Nanobody binding to the FSD2 B30.2/SPRY domain

The starting design is a 120-residue nanobody that sits on loops and neighbouring strands of its target, the B30.2/SPRY domain of human fibronectin type III and SPRY domain-containing protein 2. All structures and binding effects here are computed and await experimental testing.

Target sequence: NMGGPSVRSEPATVHTIGSYFRLNKDTCHPWLTISEDGLTAVRSERRTPARELSPSDTHFTRCVAVMGNLIPVRGHHYWEVEVDEHLDYRVGVAFADVRKQEDLGANCLSWCMRHTFASSRHKYEFLHNRTTPDIRITVPPKKIGILLDYEHSKLSFFNVDLSQHLYTFSCQLHEFVHPCFSLEKPGCLKVHNGISMPK

Starting design: EVQLVESGGGVVQPGRSLRLSCAASGFRLILNYMHWVRQAPGKGLEWIGWILVFFPPDYNPSLKSLVTISRDDSTNTLYLQMNSLRAEDTAIYYCARQSTDDDSDDLEYWGKGTLVTVSS

Computed backbone of the complex, before any changes:
């Protein structure tokens, strides 16, 4: 084949590193329980038994949330979050020094997609500094794709089952950020990583 | 509607093992504290233990070596494994869901129970 060897471009999946990203129990709000494999978070109907907390200020105290320990490398990172239709959640990213006594998306150090379900209505917000665009989502996603692009300073959200782009933040990503997840009511969410973004 | 249905009881010989099941409907076991409790003839209720997602089960110290509580979240079913059964283990066995009210330790929903008779 006269097409001979060419300089290989890096495959898109080389930039999407998420296979060692686990939910970091040290950041975990006391009302969340994390599975042994580090990929599932549950908020039970009643508060869980008190656990011995680290003497550090690393865990969330107001927002019922947890951070992932994403490997701090440049490029693109992709992961998916499986959510129930009526789950009240926030999913996104935050700098390591985000104030743990504030809600995700309520400050300049965090960005998130938020869903609430009340009175048979779905409400979606894309929050940074408490500000959200007027975006309408008519089909509730069951699996949310999240793409973190350091090269173009973008954080994008997708409905995976519909191959549908939902929203993209333009972010000032001068430092590394961590995946963040919050459950605002009892329920569970599951993280899928180590996978390529569907085309 | 919340329902709990126990099964697996019956007559067994001393020294044998038995596994009881509790089928739950109308709520998710994974989100709730679940308990096993028994009542021997003519006696009061005796707590066996509890289970919550991602925590090891906690047991009545007098029964700890004899029982194991487990859960299958895909079938929404709770289990009680009992080993080395003795005559004093004869009882009606109940599964129960703890109240979702943080200010109450009450067991709000109970099954009808399943009878285990240990008889030689």
């Amino acid at each position: 084949n006269m097409g001979g060897p060419s300089v290989r471009s890096e495959p898109a999946t080389v930039h999407t590193i998420g296979s060692y990203f686990r939910l970091n129990k040290d950041t975990c709000h006391p009302w969340l329980t994390i599975s042994e494999d580090g990929l599932t978070a549950v908020r039970s109907e009643r508060r869980t038994p008190a656990r011995e907390l680290s003497p550090s200020d690393t865990h969330f105290t107001r927002c019922v949330a947890v951070m992932g320990n994403l490997i701090p490398v440049r490029g693109h990172h992709y992961w998916e979050v499986e959510v129930d239709e009526h789950l009240d959640y926030r999913v996104g990213v935050a700098f390591a020094d985000v104030r743990k006594q504030e809600d995700l998306g309520a400050n300049c150090l965090s960005w998130c997609m938020r869903h609430t379900f009340a009175s048979s209505r779905h409400k979606y917000e894309f929050l940074h500094n408490r500000t959200t665009p007027d975006i309408r989502i008519t089909v509730p996603p069951k699996k949310i794709g999240i793409l973190l692009d350091y090269e173009h300073s973008k954080l994008s959200f997708f409905n995976v089952d519909l191959s549908q782009h939902l929203y993209t933040f333009s972010c000032q990503l001068h430092e590394f950020v961590h995946p963040c997840f919050s459950l605002e009511k009892p329920g569970c969410l599951k993280v899928h990583n180590g996978i390529s973004m569907p085309k | 509607e919340v329902q709990l249905v126990e099964s697996g009881g019956g007559v067994v010989q001393p020294g044998r093992s038995l596994r009881l099941s509790c089928a739950a409907s109308g709520f998710r076991l994974i989100l709730n504290y679940m308990h096993w409790v028994r009542q021997a003839p003519g006696k009061g209720l005796e707590w066996i233990g509890w289970i919550l997602v991602f925590f090891p089960p906690d047991y009545n110290p007098s029964l700890k070596s004899l029982v194991t509580i487990s859960r299958d979240d895909s079938t929404n079913t709770l289990y009680l494994q009992m080993n080395s059964l003795r005559a004093e283990d004869t009882a009606i066995y109940y599964c129960a869901r703890q109240s979702t009210d943080d200010d109450s330790d009450d067991l709000e929903y109970w099954g009808k129970g399943t009878l285990v008779t240990v008889s030689s």

Numbering runs sequentially along each chain, not by an antibody scheme. The binder's CDR1 meets target E45 and D84, CDR2 covers a patch around target T33 and V42, and the acidic CDR3 gathers around target R46 and R47. Every replacement is in the binder, and each mutant derives from the parent, the best design so far.

Binder N32 and T100 touch target E45, and binder V53 touches target V42. In which direction do N to H at position 32, V to G at position 53 and T to D at position 100 push predicted binding?

Prediction: Nowhere much, so the parent stays. Binder D100 sits near the like-charged target E45, and a salt bridge to target R46 disappears. Binder G53 only grazes target T33, but new CDR2 contacts may compensate.

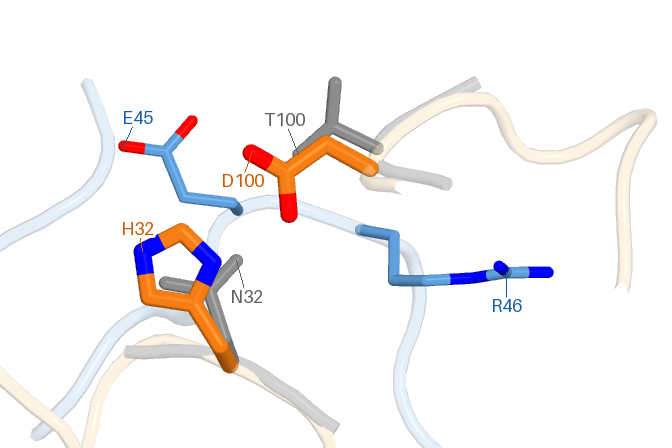
T to D at position 100 and N to H at position 32, with old side chains gray, new ones orange, and target E45 and R46 blue. Throughout, dashed lines are the polar contacts of just the one model drawn; the text counts only contacts that most of the models share.

Binder Q98 lies against target R46. Is the mutant with Q to Y at position 98 expected to bind more tightly than the parent?

Prediction: No, far more weakly. No reliable binding arrangement emerges, perhaps because the ring crowds target R46.

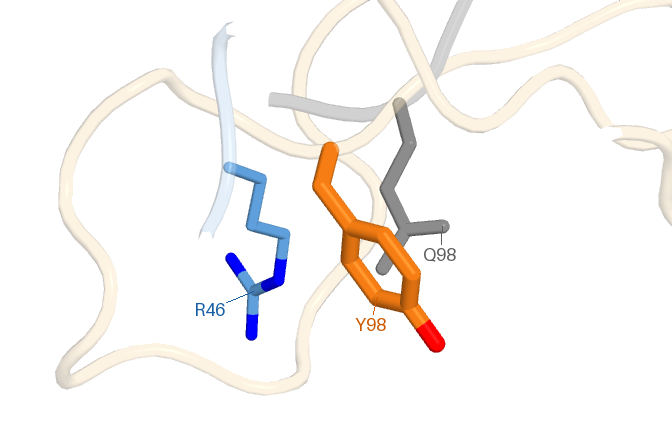
Q to Y at position 98, with target R46.

Binder N32 touches target E45, binder V53 touches target V42, and the backbone of binder S104 hydrogen-bonds to target R46. Do N to H at position 32, V to G at position 53 and S to D at position 104 give a firmer modelled hold?

Prediction: No, about as firm, and the parent stays. The contacts at binder positions 32 and 104 persist. Glycine gives up target V42, possibly offset by gains at target T33, S44 and C188.

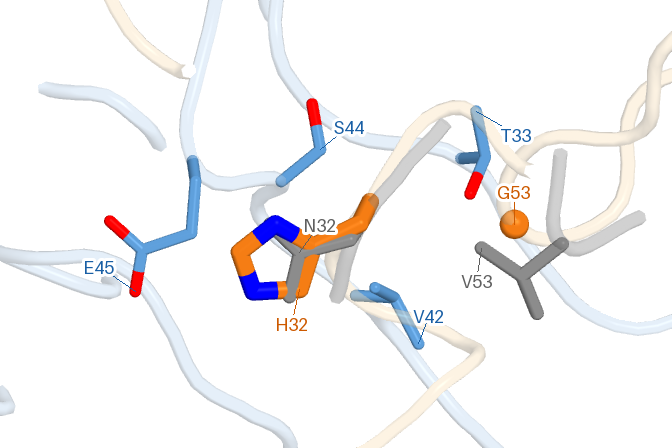
V to G at position 53 and N to H at position 32, with target T33, V42, S44 and E45.

Binder Y33 rests on target R46 and hydrogen-bonds to the target R47 backbone. Which way does Y to S at position 33 move predicted binding?

Prediction: Slightly upward, making this the parent. Serine only brushes target R46, while binder V53 gains contact with target T33. The contacts do not clearly explain the improvement.

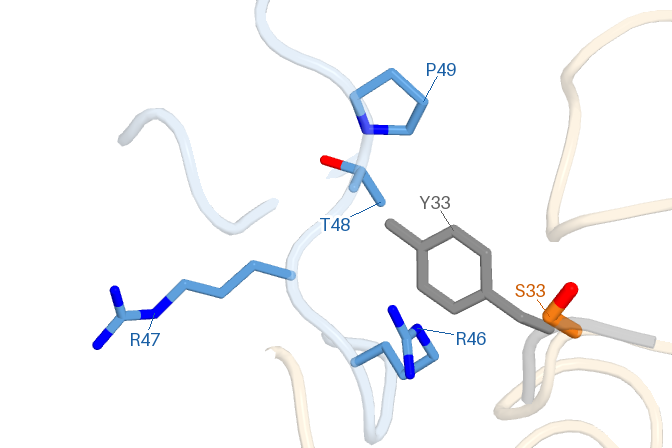
Y to S at position 33, with target R46 through P49.

Binder N32 touches target E45. Does N to H at position 32 alone tighten computed binding?

Prediction: No, binding is weaker. Histidine still touches target E45, and target P49 trades binder F55 for binder W50. These and other small shifts offer no clear cause.

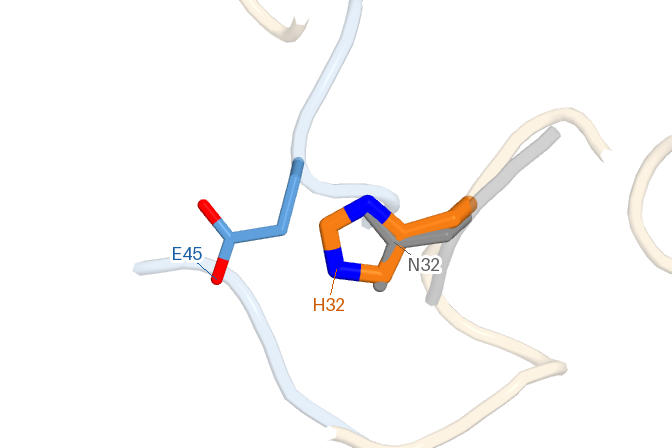
N to H at position 32, with target E45.

Binder F54 covers target T33, I34, S35, T40 and V42, binder F55 meets target T33, T48 and P49, and binder Q98 meets target R46. Is the target expected to be held more firmly after F to T at position 54, F to D at position 55 and Q to E at position 98?

Prediction: No, far less firmly. The binder cannot be placed with confidence. Losing both rings probably removes important nonpolar packing, though no replacement is isolated.

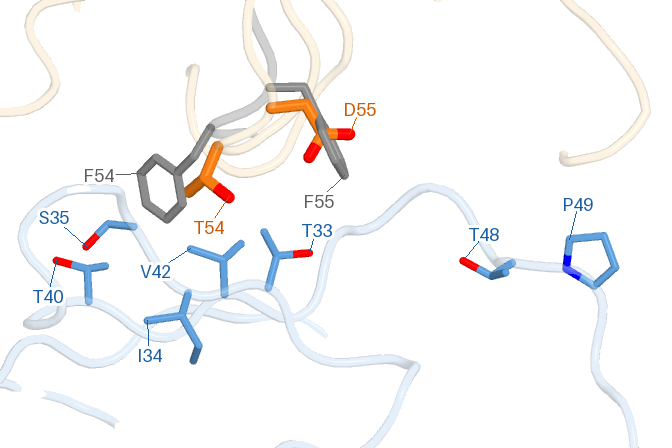
F to T at position 54 and F to D at position 55, with target T33, V42 and P49.

Binder R28 forms a salt bridge with target D84, while binder F55 and Q98 meet the target's R46 to P49 loop. Where do R to H at position 28, F to S at position 55 and Q to W at position 98 push modelled binding?

Prediction: Steeply downward. The placement is uncertain; lost charge pairing, lost packing and crowding could each contribute.

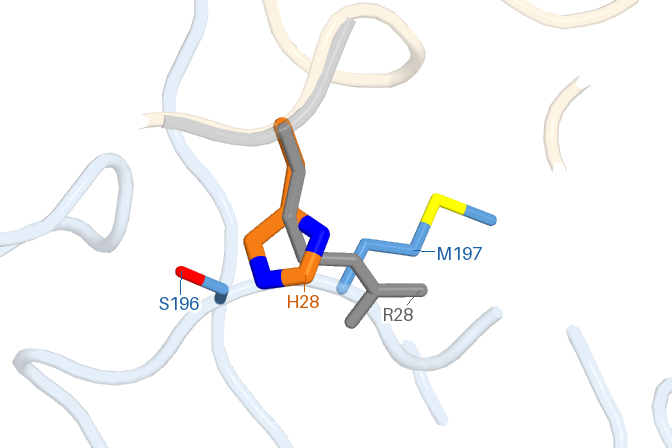
R to H at position 28, parent superimposed, with target S196 and M197.

Binder L31 pairs backbones with target E45 and touches target G187, while binder L52 and F55 touch target T48. Do L to A at position 31, L to R at position 52 and F to E at position 55 tighten predicted binding?

Prediction: No, it is far weaker. No dependable complex emerges, plausibly because nonpolar contacts give way to a stub and two charges.

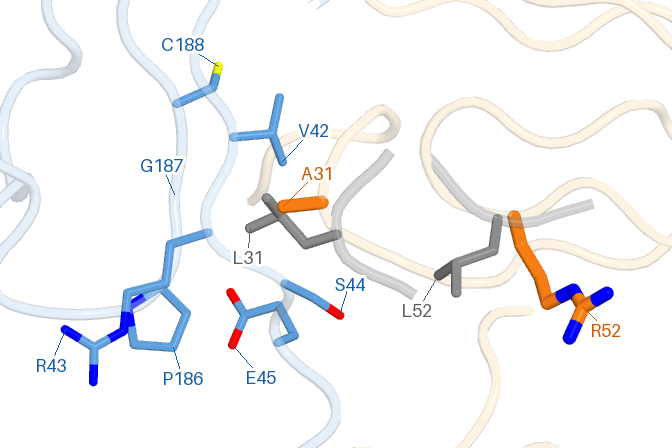
L to A at position 31 and L to R at position 52, with target V42, E45 and G187.

Binder L31 touches target G187, binder F54 covers the target V42 patch, and binder D102 forms a salt bridge with target R47. Is the computed hold firmer with L to W at position 31, F to H at position 54 and D to Q at position 102?

Prediction: No, much less firm. The structure is too uncertain to separate the effects of added bulk, a more polar ring and lost charge.

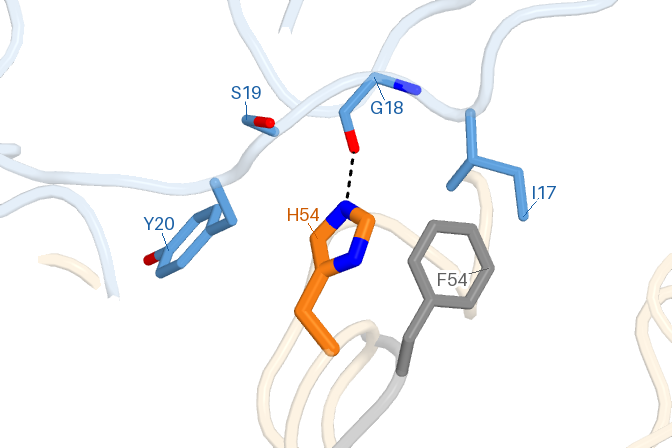
F to H at position 54, parent superimposed, with target I17 through Y20.

The backbone of binder D101 hydrogen-bonds to target R46. In which direction does D to Y at position 101 push predicted binding?

Prediction: Sharply downward. No trustworthy fit is found. Aspartate may help shape CDR3 or supply negative charge near the target's arginines.

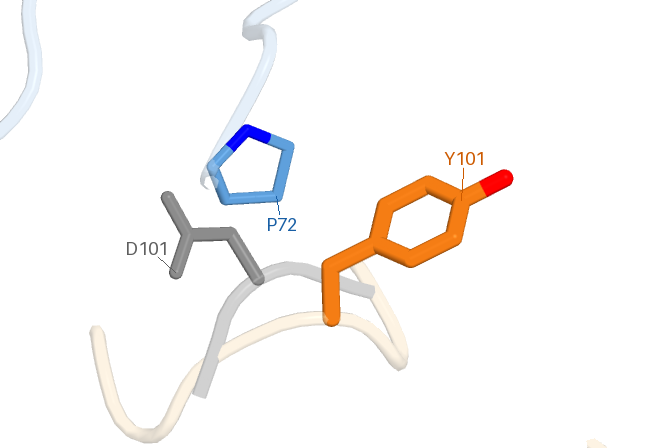
D to Y at position 101, parent superimposed, with target P72.

Binder F54 covers the target V42 patch, binder F55 reaches target P49, and binder Q98 touches target R46. Do F to Y at position 54, F to N at position 55 and Q to E at position 98 tighten modelled binding?

Prediction: No, it is far weaker. Tyrosine misses target T40, and asparagine only skims target T33. Glutamate gains a salt bridge with target R46, but binder S99 and D101 lose their backbone bonds to it. The new charge pair apparently cannot repay these losses.

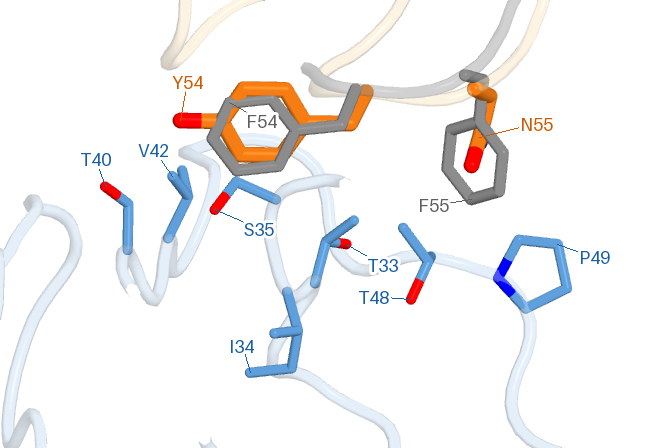
F to Y at position 54 and F to N at position 55, with target T33, T40, V42 and P49.

Binder F54, Q98 and T100 touch target V42, R46 and E45, respectively. Should we expect a firmer hold from F to S at position 54, Q to E at position 98 and T to D at position 100?

Prediction: No, a far looser one. The binder's position is unresolved. Losing the ring and placing an acid beside target E45 are both possible causes.

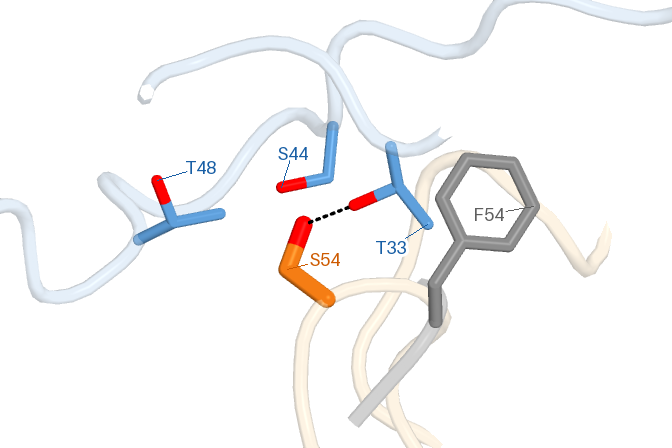
F to S at position 54, parent superimposed, with target T33, S44 and T48.

Binder R28 and D102 pair with target D84 and R47, and binder F54 covers the target V42 patch. Which way do R to H at position 28, F to H at position 54 and D to Y at position 102 move computed binding?

Prediction: Far downward. No convincing arrangement appears, perhaps because charge pairing and nonpolar packing suffer together.

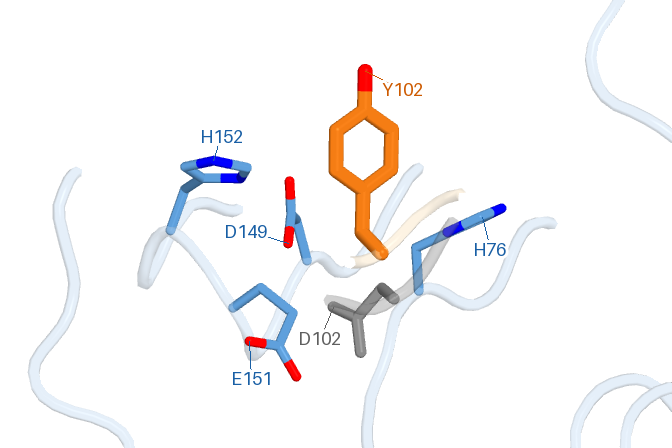
D to Y at position 102, parent superimposed, with target H76, D149, E151 and H152.

Binder S33 grazes target R46, the binder S104 backbone bonds to that arginine, and binder F55 touches target T33, T48 and P49. Do S to Y at position 33, F to L at position 55 and S to D at position 104 tighten predicted binding?

Prediction: Yes, and this mutant becomes the parent. The restored tyrosine touches target R46 and P49 and bonds to the target R47 backbone. Leucine keeps target T33, which gains a hydrogen bond from the binder V53 backbone. Aspartate retains the backbone bond, and its charge may suit the nearby arginines. No single replacement can take the credit.

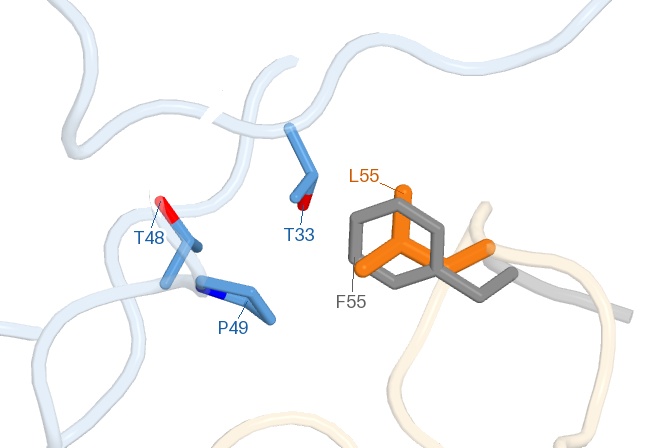
F to L at position 55, with target T33, T48 and P49.

Binder D102 forms a salt bridge with target R47 and bonds to its backbone. Does D to E at position 102 make the modelled hold firmer?

Prediction: No, about as firm, so aspartate stays. Glutamate keeps the hydrogen bond and touches target R46 but lacks the salt bridge, suggesting that this pairing is dispensable.

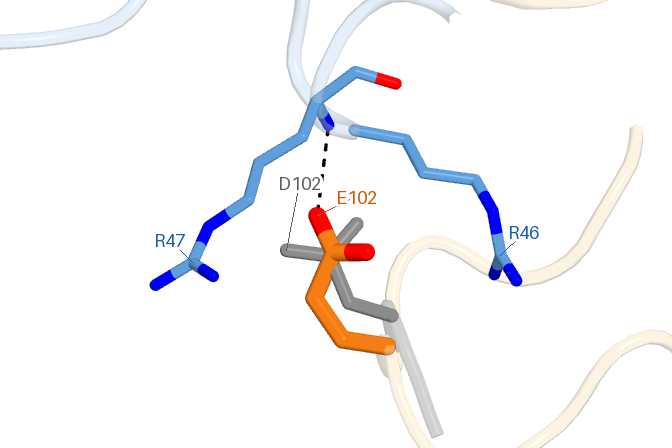
D to E at position 102, with target R46 and R47.

Binder D58 has no lasting contact with the target. In which direction does D to K at position 58 push predicted binding?

Prediction: Slightly upward, giving a new parent. Lysine makes no lasting contact either, but binder L55 now reaches target P49. Any benefit is probably indirect.

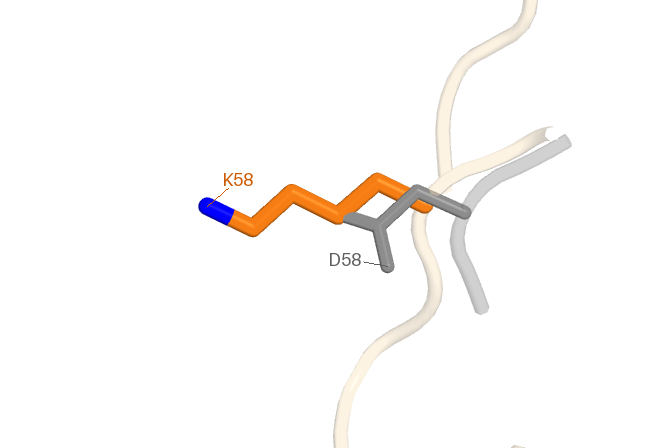
D to K at position 58, with no target residue close enough to draw.

Binder D102 now rests on target R47 and bonds to its backbone. Does D to Q at position 102 tighten computed binding?

Prediction: No, binding is weaker. Glutamine adds contacts with target E45 and R46, while binder L55 loses target P49. Since glutamate is tolerated, negative charge near the arginines may matter more than extra contacts.

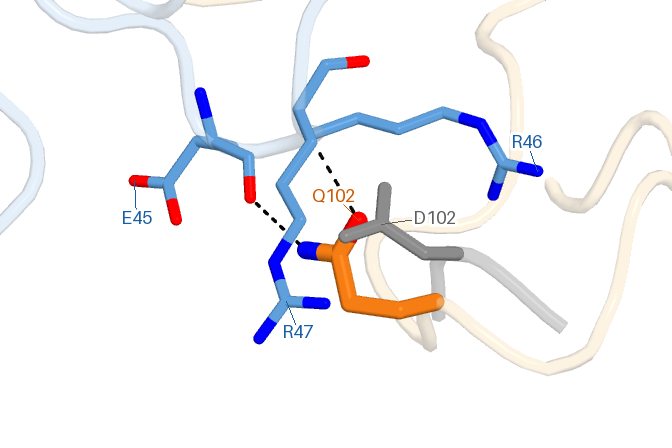
D to Q at position 102, with target E45, R46 and R47.

Binder V53 touches target V42, and its backbone bonds to target T33. Is a firmer hold expected from V to W at position 53?

Prediction: No, a much weaker one. The binder finds no reliable seat. Glycine is tolerated here in combinations, so tryptophan may simply be too large.

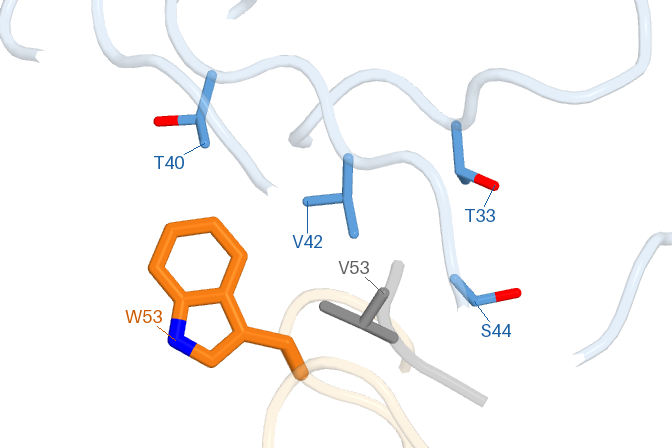
V to W at position 53, with target T33, T40, V42 and S44.

Binder F54 spans target T33, I34, S35, T40 and V42. Where does F to M at position 54 push modelled binding?

Prediction: Steeply downward. The complex becomes uncertain, suggesting that a flexible nonpolar chain cannot stand in for the flat ring.

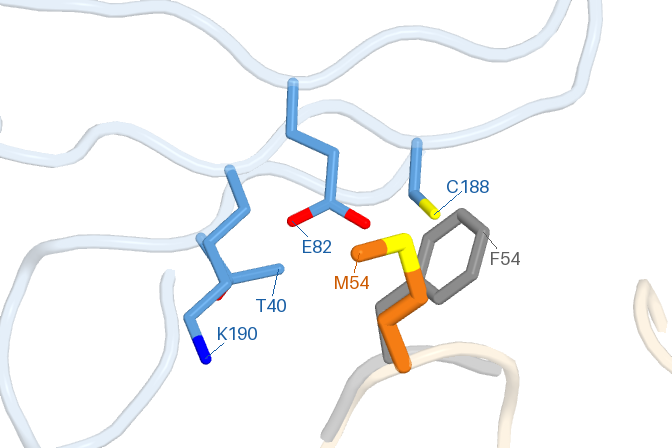
F to M at position 54, parent superimposed, with target T40, E82, C188 and K190.

The best design carries F to L at position 55, D to K at position 58 and S to D at position 104, with binder Y33 restored. It is predicted to bind far better than the starting design, with moderate confidence in its interface.

Final design: EVQLVESGGGVVQPGRSLRLSCAASGFRLILNYMHWVRQAPGKGLEWIGWILVFLPPKYNPSLKSLVTISRDDSTNTLYLQMNSLRAEDTAIYYCARQSTDDDDDDLEYWGKGTLVTVSS

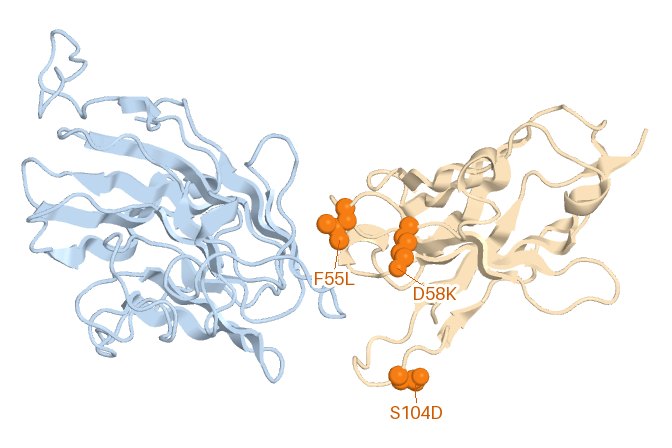
The final complex, with the target pale blue, the binder pale orange and side chains that differ from the start as orange spheres.

The predictions favor a binder that covers the target's T33 to V42 patch with nonpolar side chains: phenylalanine at position 54, a small residue such as valine at 53, and leucine or phenylalanine at 55. They also favor an acidic CDR3 around target R46 and R47, with backbone bonds from binder S99, D101 and D104, an acid at 102, a salt bridge from D105, and glutamine at 98. In CDR1, binder N32 is preferred to histidine, and position 33 accepts serine or tyrosine. Binder R28 and L31 hold target D84 and E45, although neither is tested alone.

The predictions disfavor bulky aromatics at binder positions 53, 98 and 101, replacing the phenylalanine at 54, and removing the charge at 102. Polar residues at 55 also look risky, though they appear only in combinations.